Student: The target is the major allergen Equ c 1: MKLLLLCLGLILVCAQQEENSDVAIRNFDISKISGEWYSIFLASDVKEKIEENGSMRVFVDVIRALDNSSLYAEYQTKVNGECTEFPMVFDKTEEDGVYSLNYDGYNVFRISEFENDEHIILYLVNFDKDRPFQLFEFYAREPDVSPEIKEEFVKIVQKRGIVKENIIDLTKIDRCFQLRGNGVAQA

The starting binder is this nanobody: DVQLVESGGGLVQAGGSLRLSCAASGFTFRSSIMYWGRQAPGKGREWVSGIVFGGLYIYYASSVKGRFTISRDNAKNTLYLQMNNLKPEDTALYYCATILLLAPLSPPTSLYWGQGTQVTVSS

Tutor: All structures and binding effects here are model predictions, so experiments might show something different.

Student: For the first trial, does the binder bind better with tyrosine 57 to glutamate and tyrosine 59 to serine?

Tutor: No, it is predicted to bind far worse. Tyr57 rests against the target's Tyr106 and Phe127, while Tyr59 touches target Lys129 and hydrogen-bonds to its backbone. The variant has no reliable placement. Losing the aromatic rings is a plausible cause, though neither swap can be blamed alone. The starting design remains our template, the one each trial builds on.

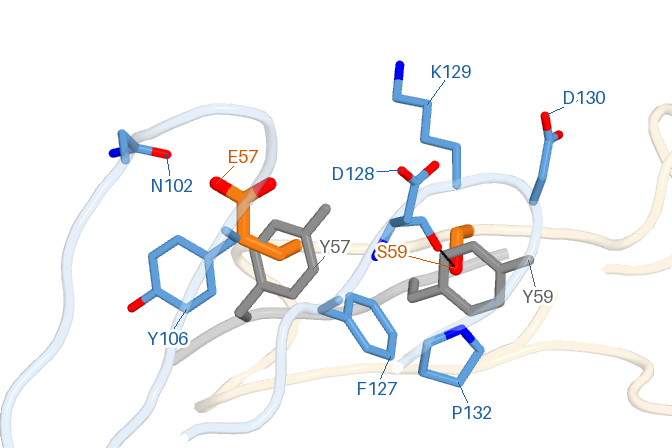
Tyrosine 57 to glutamate and tyrosine 59 to serine, with old side chains gray, new ones orange, and target residues including Tyr106, Phe127 and Lys129 blue. In every panel, a dashed line is a polar contact in that particular model; the discussion ignores those that don't recur across predictions.

Student: Suppose we introduce tyrosine 35 to phenylalanine and serine 110 to glutamate. What happens to binding?

Tutor: Predicted binding stays about level, so the template stands. Phe35 meets the target's Phe127 and Pro132 as tyrosine does, suggesting the hydroxyl is dispensable. Ser110 touches target Tyr123 and hydrogen-bonds to Arg160, whereas Glu110 only grazes that arginine and its neighbours, despite the complementary charge. Binder Tyr59 also loses hold of target Lys129.

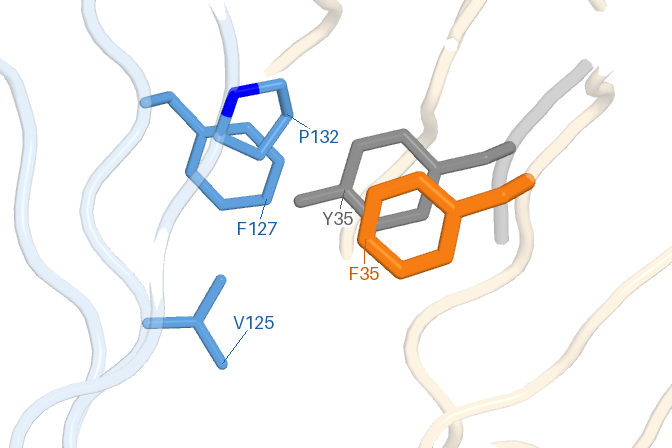
Tyrosine 35 to phenylalanine, beside target Val125, Phe127 and Pro132.

Student: What consequence do isoleucine 99 to alanine and serine 106 to methionine have?

Tutor: Binding is predicted to weaken. In the template, Ile99 sits against target Val125, and Ser106 just brushes target Arg160. The variant's position is uncertain, so its contacts are unknown. Alanine may be too short to keep that hydrophobic contact, but methionine could contribute too.

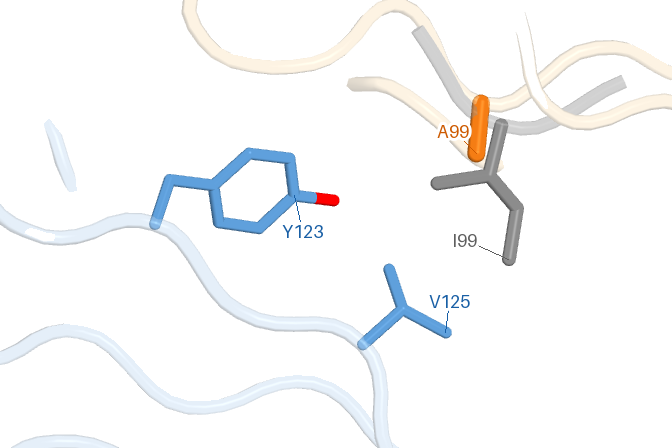
Isoleucine 99 to alanine, near target Tyr123 and Val125.

Student: Is binding better with leucine 102 to tyrosine and serine 106 to aspartate?

Tutor: No, it is modelled as worse. Leu102, in the binder's CDR3 loop, nestles among the target's Ile25, Ile121 and Tyr123, with backbone hydrogen bonds to Arg110 and Ser112. Tyrosine may be too bulky there, but the variant has no dependable pose, and the aspartate's effect cannot be separated.

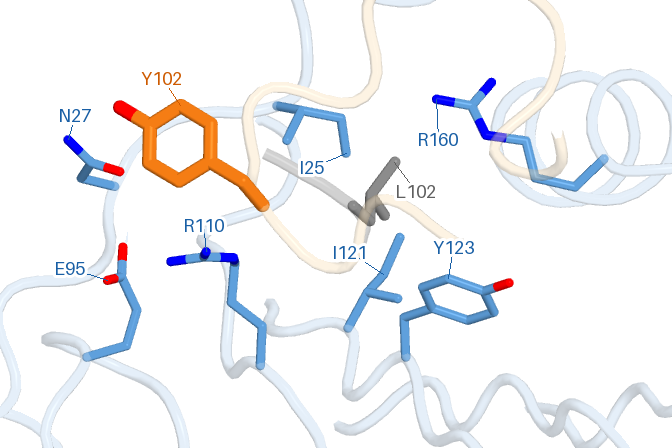
Leucine 102 to tyrosine, laid onto the earlier design's pose, with target Ile25, Ile121 and Tyr123.

Student: Say we introduce leucine 56 to arginine and proline 107 to glutamate. What happens?

Tutor: Predicted binding increases. Arg56, in CDR2, keeps leucine's contact with target Thr93, reaches Tyr106 and forms a salt bridge with Glu94. Glu107 only skims target Arg160, where proline makes a backbone hydrogen bond. The binder also shifts, giving its Leu101 contacts with target Val108 and Phe109 and a backbone hydrogen bond to Arg110, while some other contacts lapse. The charge pairing may help, but so may the shift. Both swaps enter the template.

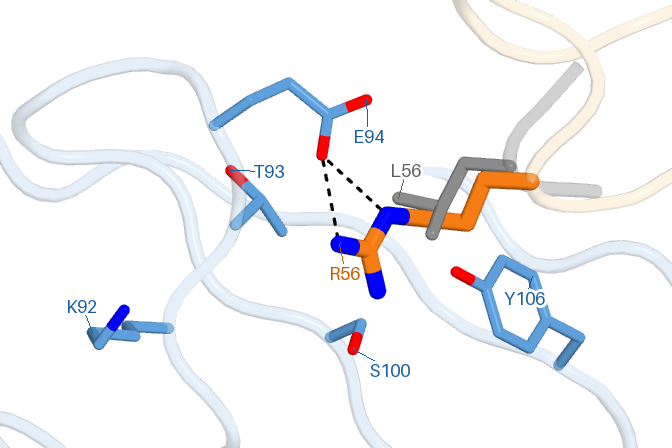
Leucine 56 to arginine, beside target Thr93, Glu94 and Tyr106.

Student: What does tyrosine 35 to methionine do to binding?

Tutor: It becomes stronger in the prediction, and Met35 joins the template. This CDR1 position touches target Phe127 and Pro132 either way. Binder Tyr59 now reaches both as well, while binder Ile33 leaves Phe127. Perhaps the slimmer, flexible methionine lets its neighbours settle better.

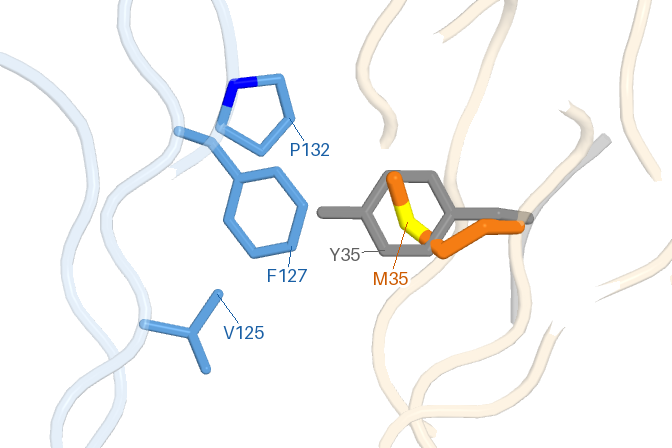
Tyrosine 35 to methionine, with target Val125, Phe127 and Pro132.

Student: Does the binder do better with serine 31 to threonine and methionine 35 to tyrosine?

Tutor: No, computed binding is worse. Thr31 turns serine's contact with target Glu95 into a hydrogen bond, and Tyr35 keeps methionine's partners. However, binder Phe53 loses target Glu94 and Val98, and binder Arg56 loses target Tyr106. Given the previous trial, restoring tyrosine probably explains at least part of the decline.

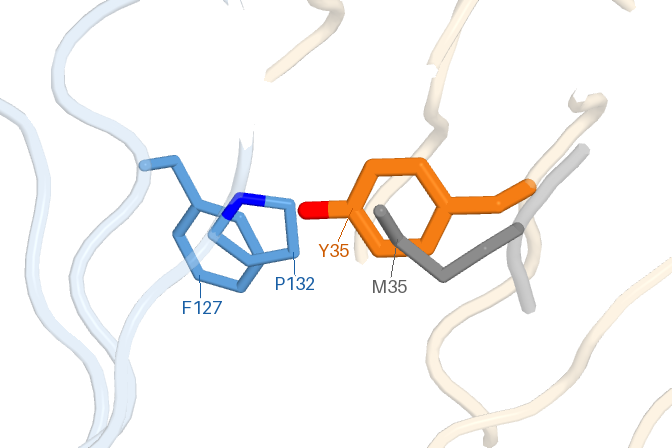
Methionine 35 to tyrosine, next to target Phe127 and Pro132.

Student: If we introduce tyrosine 57 to proline, what happens?

Tutor: Predicted binding falls sharply. Tyrosine lies against the target's Tyr106 and Phe127, but proline makes no lasting contact. Binder Ile58 takes up those rings, while binder Val52, Phe53 and Arg56 all lose contacts. Proline removes an aromatic surface and constrains the backbone, so it likely disturbs much of CDR2.

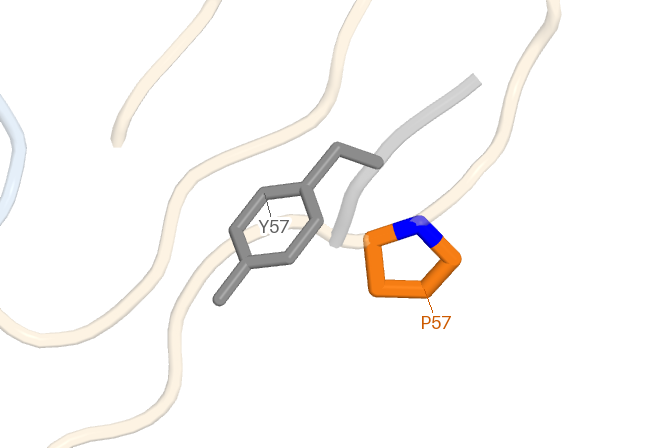
Tyrosine 57 to proline, with the old binder laid onto the new pose and no target residue near enough to draw.

Student: What is the consequence of proline 104 to alanine?

Tutor: Binding is expected to become weaker. Pro104 hardly meets target Arg160, whereas Ala104 makes a backbone hydrogen bond to it, so the contacts don't explain the loss. Proline's stiffness may help hold CDR3 in shape.

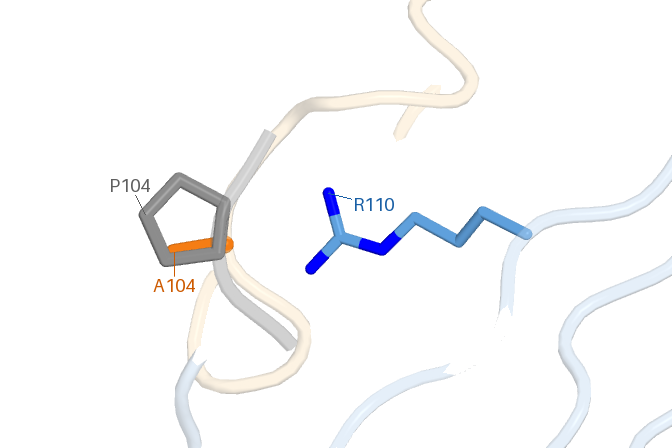
Proline 104 to alanine, near target Arg110.

Student: Do methionine 35 to tyrosine and arginine 56 to leucine improve binding?

Tutor: No, the prediction is worse. Leu56 still touches target Tyr106, but loses Thr93 and the salt bridge to Glu94. Tyr35 keeps target Phe127 and Pro132, though binder Tyr59 slips off the latter. Both reversions may cost something, but only position 35 has been compared alone.

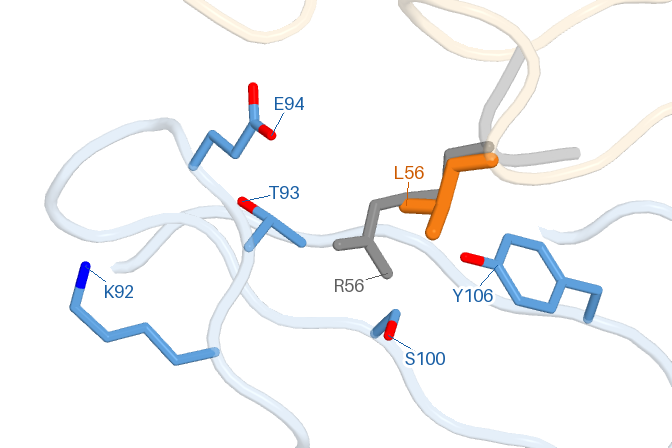
Arginine 56 to leucine, with target Thr93, Glu94 and Tyr106.

Student: Suppose the swaps are serine 31 to isoleucine and phenylalanine 53 to leucine. What happens?

Tutor: Modelled binding increases, and both pass into the template. Ile31 touches target Glu95, as serine does. Phe53 spans target Glu94, Glu95, Val98 and Val108, whereas Leu53 keeps only Val108, which binder Val52 now reaches too. Some contacts elsewhere disappear, including binder Arg56 with target Tyr106. The gain may reflect a better fit around the hydrophobic Val108.

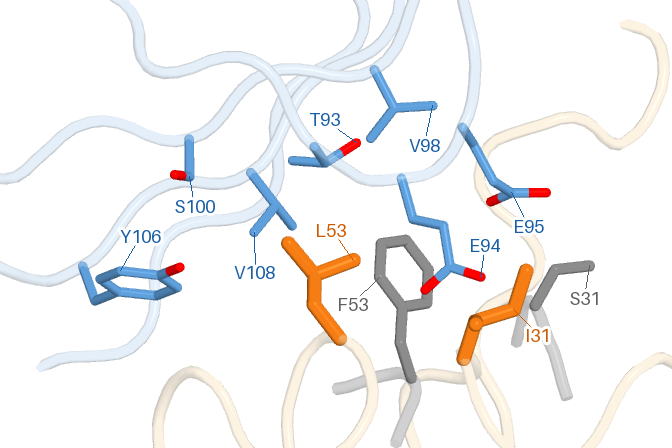
Serine 31 to isoleucine and phenylalanine 53 to leucine, near target Glu94, Glu95, Val98 and Val108.

Student: What effect do leucine 53 to threonine and tyrosine 59 to glutamate have?

Tutor: Predicted binding becomes much weaker. Thr53 trades the nonpolar contact with target Val108 for a hydrogen bond to Tyr106. Glu59 still touches target Lys129, but loses tyrosine's hydrogen bond to that backbone and its contacts with Asp128 and Pro132. A negative charge may also sit poorly near the target's Asp128 and Asp130. Either swap could be responsible.

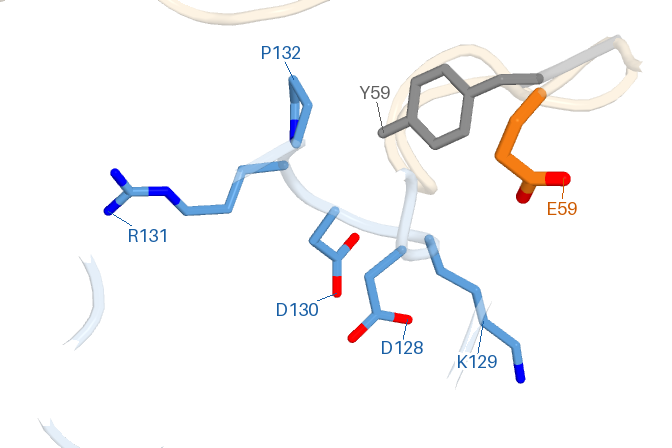
Tyrosine 59 to glutamate, beside target Asp128, Lys129, Asp130 and Pro132.

Student: Does it bind better with leucine 53 to phenylalanine?

Tutor: No, it is computed to bind worse. The ring keeps target Val108 and adds Thr93, Glu94 and Val98. Yet binder Val52 loses target Val108, and binder Ser62 and Pro108 lose target Asp130 and Lys159, respectively. This isolates leucine as the better choice in this template, perhaps because the larger ring unseats other parts of the binder.

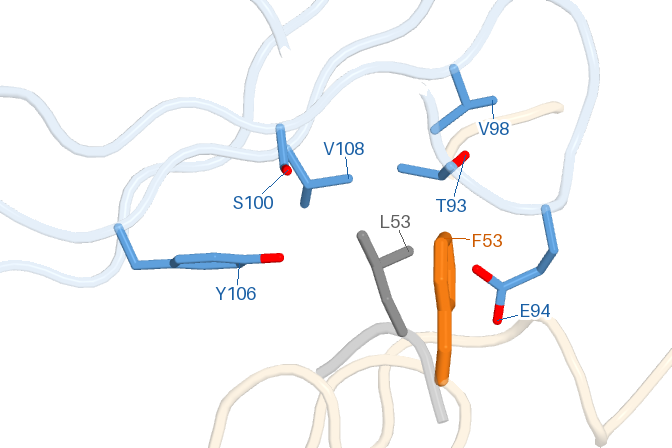
Leucine 53 to phenylalanine, with target Thr93, Glu94, Val98 and Val108.

Student: What happens if we introduce serine 110 to alanine?

Tutor: Predicted binding stays roughly put, and the template keeps serine. Alanine preserves the contact with target Tyr123 but drops the hydrogen bond to Arg160, suggesting that this bond adds little.

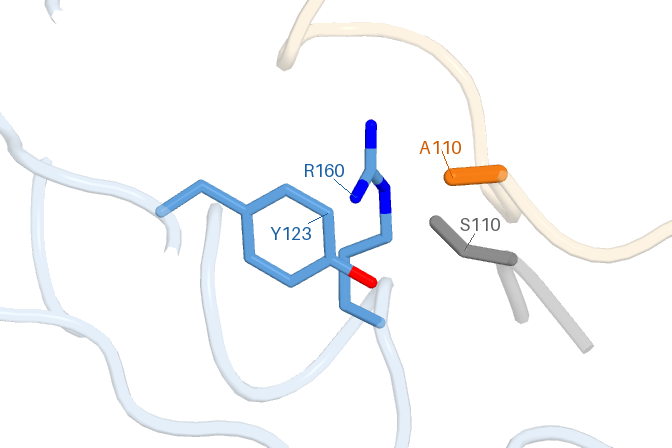
Serine 110 to alanine, beside target Tyr123 and Arg160.

Student: What consequence do isoleucine 31 to phenylalanine and leucine 102 to serine have?

Tutor: Binding weakens in the model, so neither is kept. Phe31 touches target Glu94 instead of Glu95. Leu102, which in this template lies against target Glu95, Val98 and Arg110, becomes a serine that scarcely reaches Glu95 and Arg110. Lost nonpolar bulk is a reasonable explanation, though the new ring may share the blame.

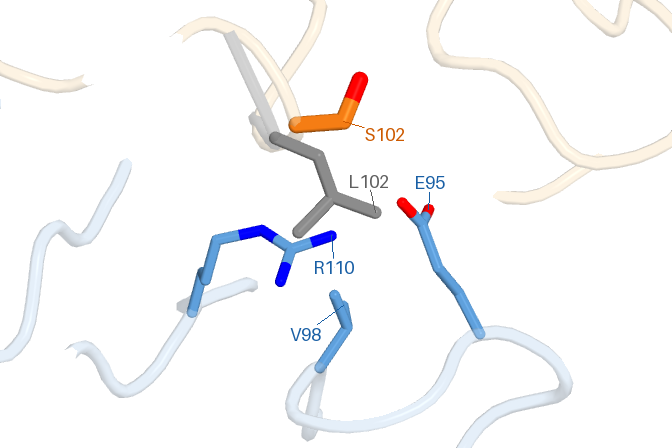
Leucine 102 to serine, near target Glu95, Val98 and Arg110.

Student: Which design comes out best overall?

Tutor: The one combining serine 31 to isoleucine, tyrosine 35 to methionine, phenylalanine 53 to leucine, leucine 56 to arginine and proline 107 to glutamate. It is predicted to bind far better than the start, with a confidently modelled interface.

Its sequence is: DVQLVESGGGLVQAGGSLRLSCAASGFTFRISIMMWGRQAPGKGREWVSGIVLGGRYIYYASSVKGRFTISRDNAKNTLYLQMNNLKPEDTALYYCATILLLAPLSEPTSLYWGQGTQVTVSS

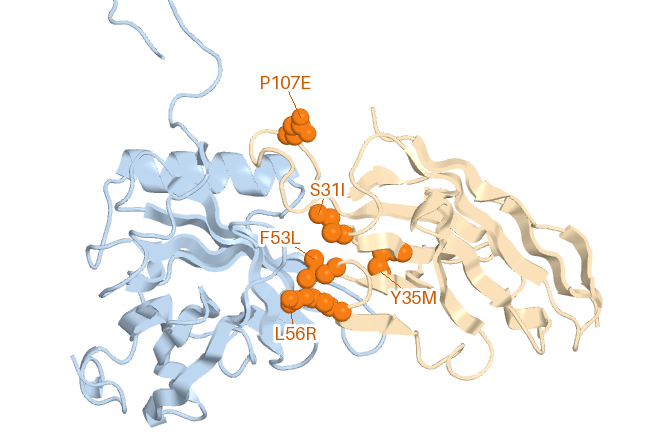
The final complex, with the target pale blue, the binder pale orange and side chains that differ from the start as orange spheres.

Student: So what does this target want from a binder?

Tutor: The predictions favor tyrosines at binder positions 57 and 59, one against the target's Tyr106 and Phe127, the other along its loop around Lys129. They prefer smaller nonpolar side chains to the original rings at two sites: methionine at 35, by target Phe127, and leucine at 53, by target Val108.

In CDR3, they favor keeping Pro104 and, apparently, the hydrophobic Ile99 and Leu102 against the target's strands, while position 110 tolerates alanine. Ile31, Arg56 and Glu107 belong to the favored design, but none is assessed alone, and in the final model the salt bridge to target Glu94 comes from binder Arg30 rather than Arg56.

They argue against proline at 57 and, from paired swaps, against acidic replacements for the two tyrosines or small residues at 99 and 102. Extra contacts from one side chain are no guarantee of better predicted binding, so check what the rest of the interface gives up.